User: Which surface does this minibinder cover on its target, a DUF4351 domain-containing protein from Actinomycetes?

Target sequence: MAVDTSFFTSPLSEEIRDEGRTEGRTEGRASDVLRLLDRRGIPLSEADRERVTSCKDLDTLTRWFDRAITASSAAEVFLDGGPSGG

Starting binder: SVEEIKKEFDFKAEQIKNSGKITPEMLIDFLDFSMDLILDNPGLTEEEEKELNDYRMELAFDLVDLFLKERQ

Reply: It covers a helical surface with an arginine-rich stretch, including target R25, R29, R35 and R39, beside a nonpolar patch formed by target L36, F65 and I69. The binder meets it with its second and third helices. Every structure and every effect on binding described here comes from computation, not from measurement. Each round makes one or more swaps in the template, the best binder so far.

User: What comes of P to Q at position 24 with A to L at position 60?

Reply: The pair ranks better and becomes the template. Binder P24 only grazes target D66 and I69, whereas Q24 hydrogen bonds to the backbone and side chain of D66. Binder A60 has no lasting contact, while the longer L60 reaches target F65. Either swap could account for the gain.

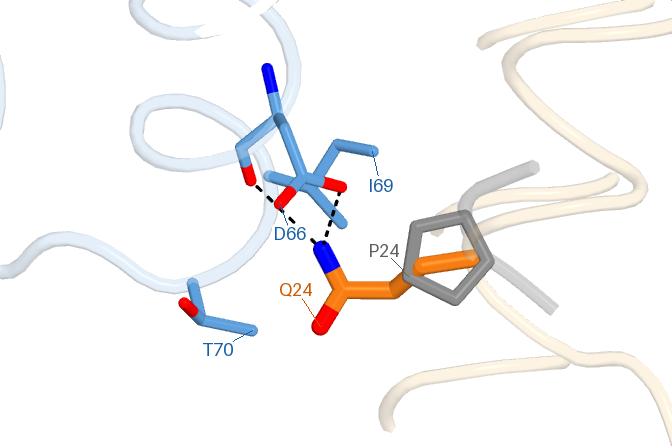
P to Q at position 24, with the old side chain gray, the new one orange, and target D66, I69 and T70 blue. In every panel, a dashed line is a polar contact in that particular model; only those that persist from model to model count as bonds in the text.

User: And L to N at position 68?

Reply: It ranks about the same, so the template stays. Binder L68 brushes target R40, I69 and T70, and N68 hydrogen bonds to the backbone of I69. Binder V64 and R71 also gain packing, yet the added contacts bring no predicted advantage.

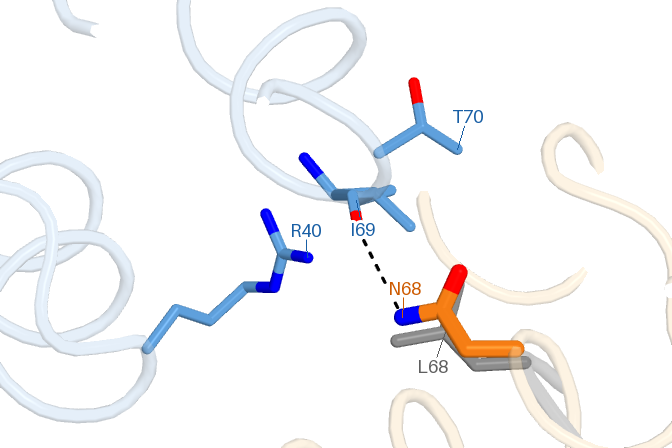
L to N at position 68, beside target R40, I69 and T70.

User: What about M to F at position 57 with L to S at position 68?

Reply: This round comes out level, and neither swap is kept. Binder M57 lies against target D32 and R35, while F57 lies against R35, L36 and R39. Binder F61 loses its contact with target R35, and binder S68 only skims target I69, so the packing seems mostly redistributed.

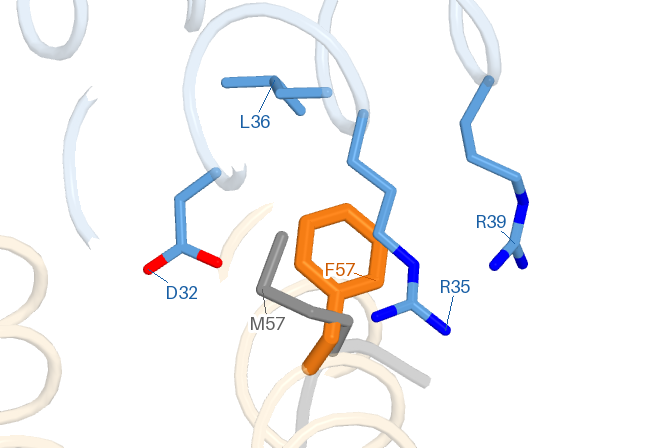
M to F at position 57, with target D32, R35, L36 and R39.

User: How does M to Q at position 35 fare?

Reply: It outperforms the template in silico and is carried forward. Binder M35 rests on target R25 and G28. Q35 still rests on R25 and adds hydrogen bonds to its backbone and to target R29. An amide probably suits this polar stretch because it offers similar reach with a hydrogen-bonding tip.

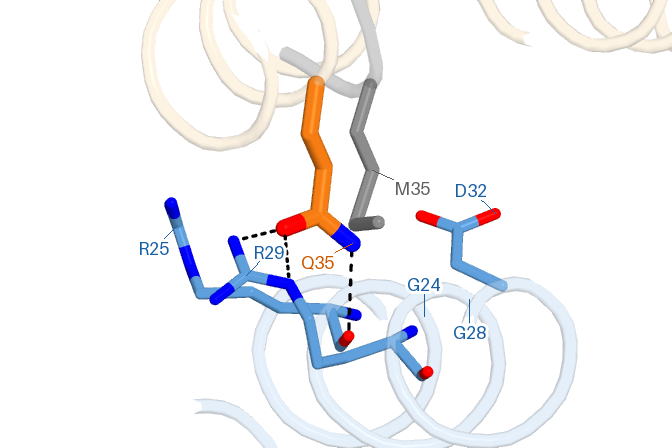
M to Q at position 35, among target G24, R25, G28, R29 and D32.

User: What does D to N at position 36 do?

Reply: The ranking hardly moves, and binder D36 stays. Its salt bridge with target R25 becomes a hydrogen bond, which suggests that a neutral polar partner is enough here.

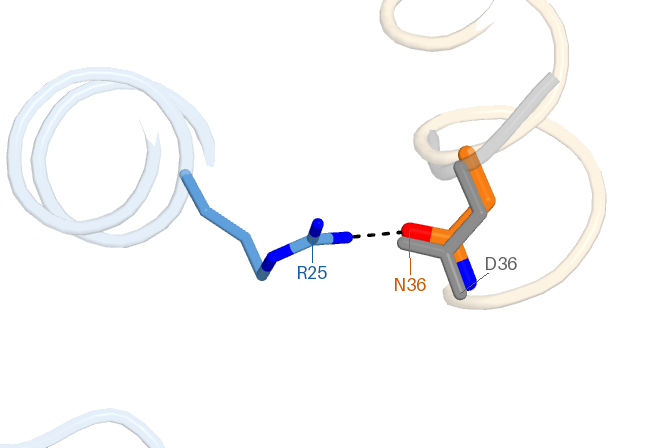
D to N at position 36, next to target R25.

User: And F to I at position 61 with F to V at position 67?

Reply: That design ranks far worse and is dropped. Binder F61 covers target R35, L36 and R39, but I61 misses R35. Binder F67 sits against target I69 and T70, while V67 scarcely reaches I69. New packing elsewhere does not compensate. The smaller side chains probably bury less surface, though the loss cannot be assigned to either alone.

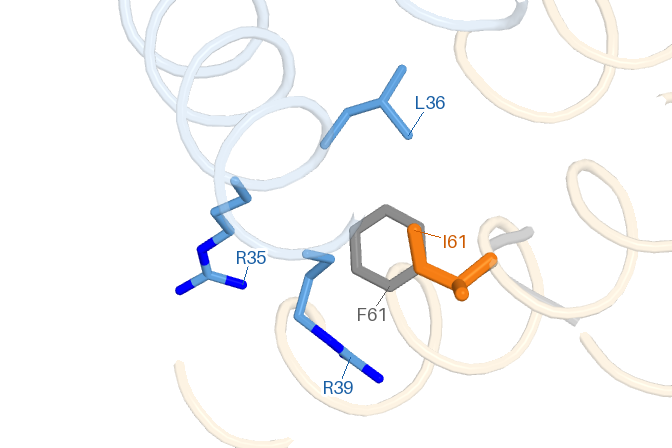
F to I at position 61, with target R35, L36 and R39.

User: What happens with Q to K at position 15?

Reply: It roughly ties with the template, which stands. This position is in the binder's first helix, and neither side chain keeps a contact with the target.

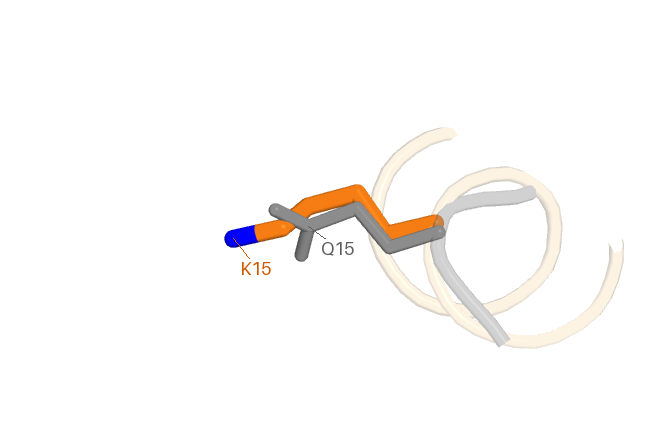
Q to K at position 15, with no target residue near enough to draw.

User: How about L to F at position 60?

Reply: It underperforms in silico by a wide margin, so binder L60 remains. Both side chains press on target F65, so the contacts alone do not explain the drop. The rigid ring may be too bulky for the space.

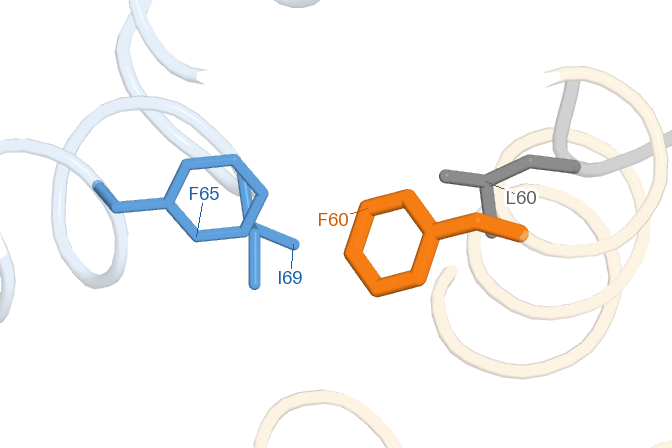
L to F at position 60, near target F65 and I69.

User: And F to Y at position 67?

Reply: The ranking is essentially unchanged, and the template keeps F67. That residue touches target I69 and T70, while tyrosine retains only I69. An aromatic ring against I69 may be what counts.

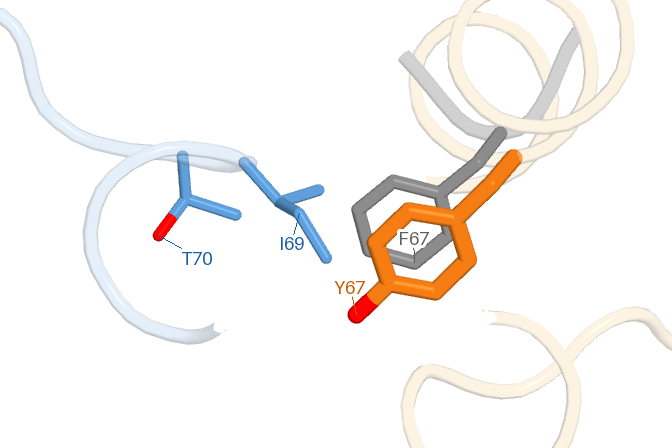
F to Y at position 67, beside target I69 and T70.

User: What follows from L to E at position 39 with D to Y at position 54?

Reply: Together they rank worse and are set aside. Binder position 39 trades packing against target R25 for a salt bridge with it. Position 54 makes the opposite trade at target R35, which gains a salt bridge with binder E58. These exchanges do not reveal which swap costs more.

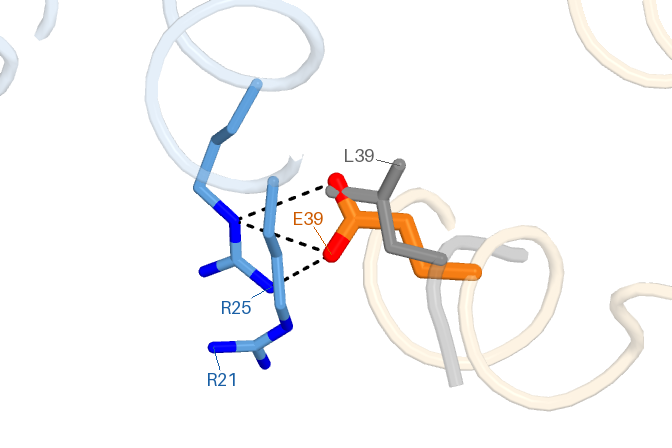
L to E at position 39, with target R21 and R25.

User: What about L to F at position 31?

Reply: It ranks far worse, leaving the template as it is. Both residues contact target R29, D32 and F65, and binder Q24 even gains packing against target I69. No lost contact accounts for the result, but as at position 60, a ring may fit poorly beside target F65.

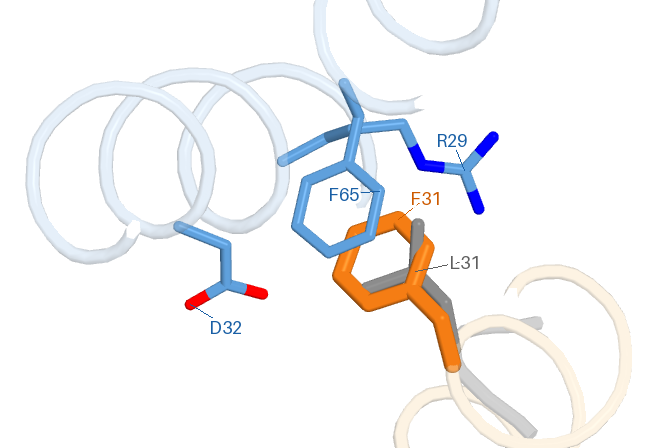
L to F at position 31, among target R29, D32 and F65.

User: How does I to N at position 28 turn out?

Reply: It underperforms heavily in silico and is discarded. Binder I28 nestles against target T62, F65 and D66, whereas N28 offers just a hydrogen bond to D66. Binder Q24 also loses its bond to the D66 side chain, and binder Q35 its bond to the backbone of target R25. Nonpolar packing here plausibly helps seat the whole helix.

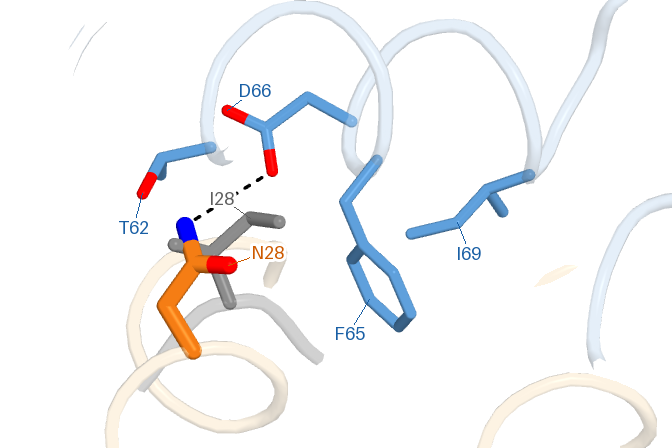
I to N at position 28, with target T62, F65, D66 and I69.

User: And D to W at position 54 with L to M at position 60?

Reply: The round ends about even, with no change of template. Binder W54 lies against target R35 in place of the salt bridge, and binder E58 switches its salt bridge from target R39 to R35. Binder M60 touches target F65 as leucine does, though binder I28 loses that contact. Flexible methionine may fit where phenylalanine does not. Tolerance of a ring at position 54 also hints, without proof, that binder E39 contributes to the earlier decline.

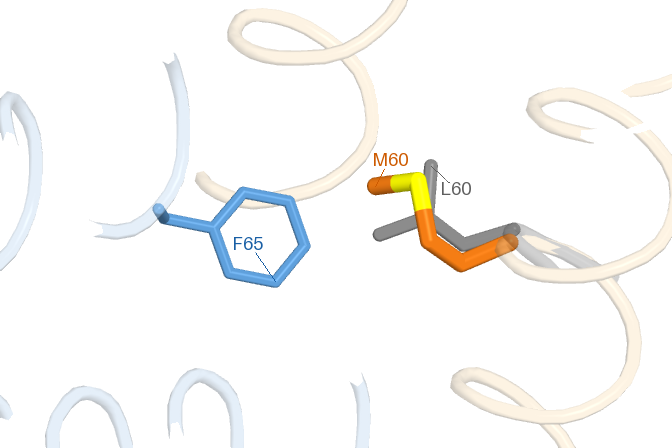
L to M at position 60, next to target F65.

User: What comes of D to H at position 40 with E to D at position 58?

Reply: The design ranks on a par with the template and is not adopted. Binder D40 forms a salt bridge with target R21, while H40 merely grazes target R25. Shortening binder E58 removes its salt bridge with target R39. Both pairings appear dispensable, perhaps because water competes for exposed charges.

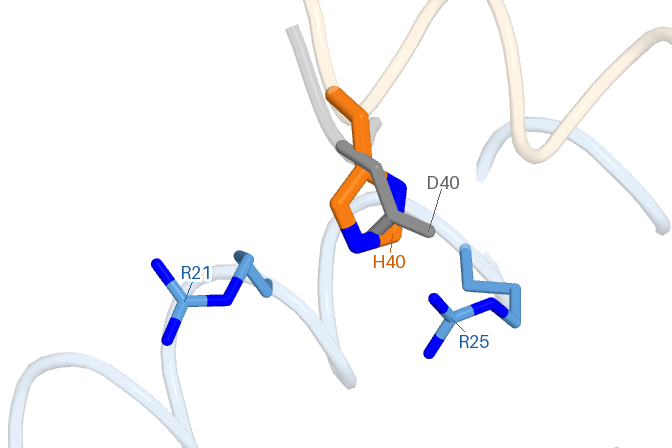
D to H at position 40, near target R21 and R25.

User: How about L to H at position 27 with L to P at position 31?

Reply: This pair ranks far worse, and both leucines stay. Binder position 27 gives up target I69 to touch and hydrogen bond with target D66. Binder P31 keeps target F65 but loses R29 and D32. Binder Q24 loses its bonds to D66 and binder I28 its contact with F65, although binder Q35 gains a bond to the backbone of target G24. Proline may distort the helix, but the histidine could share the blame.

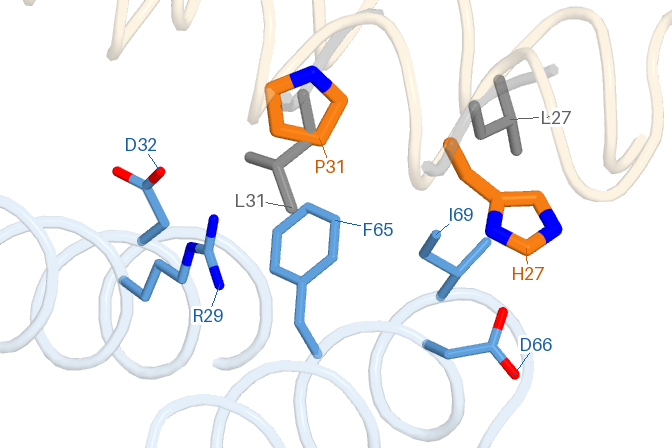
L to P at position 31 and L to H at position 27, with target R29, D32, F65, D66 and I69.

User: And Q to E at position 24?

Reply: It makes no real difference to the ranking, so binder Q24 stays. The hydrogen bonds to target D66 give way to two negative charges close together, and the contacts do not explain why this goes unpenalized. The first round's gain may therefore owe more to binder L60, or to removing proline, than to those bonds.

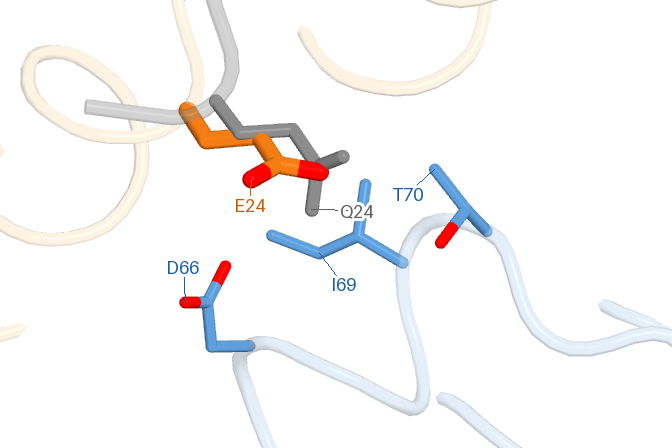
Q to E at position 24, beside target D66, I69 and T70.

User: Which design comes out best overall?

Reply: It carries P to Q at position 24, M to Q at position 35 and A to L at position 60. It ranks far better than the start, and its interface is predicted with confidence.

Final binder: SVEEIKKEFDFKAEQIKNSGKITQEMLIDFLDFSQDLILDNPGLTEEEEKELNDYRMELLFDLVDLFLKERQ

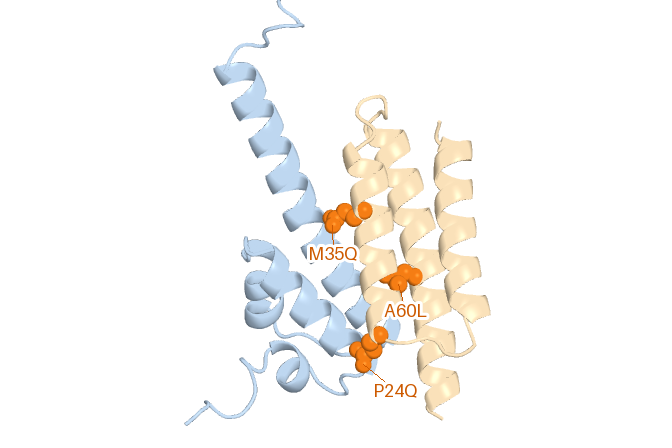
The final complex, with the target pale blue, the binder pale orange, and side chains that differ from the start as orange spheres.

User: So what does this target want from a binder?

Reply: The predictions favor medium-sized nonpolar side chains around target F65, supplied by binder I28, L31 and L60. They also appear to favor aromatic rings at binder position 61, over target R35, L36 and R39, and at position 67, over target I69, although those two are only made smaller together. Near target R25 and R29, glutamine at binder position 35 gives the one gain traceable to a single swap.

Acidic binder residues line the target's arginines, but the salt bridges from positions 36, 40, 54 and 58 can be lost in some designs at little predicted cost. Those from binder D32 to target R29 and from binder R56 to target D32 go untested. Binder positions 15, 24 and 68 show some tolerance.

The predictions argue against phenylalanine at binder position 31 or 60, asparagine at 28, shrinking both aromatic rings, and proline at 31 combined with histidine at 27. Less strongly, they disfavor glutamate at 39 combined with tyrosine at 54. Overall, they favor preserving the close nonpolar fit around target F65 while adding hydrogen bonds where the target is already polar.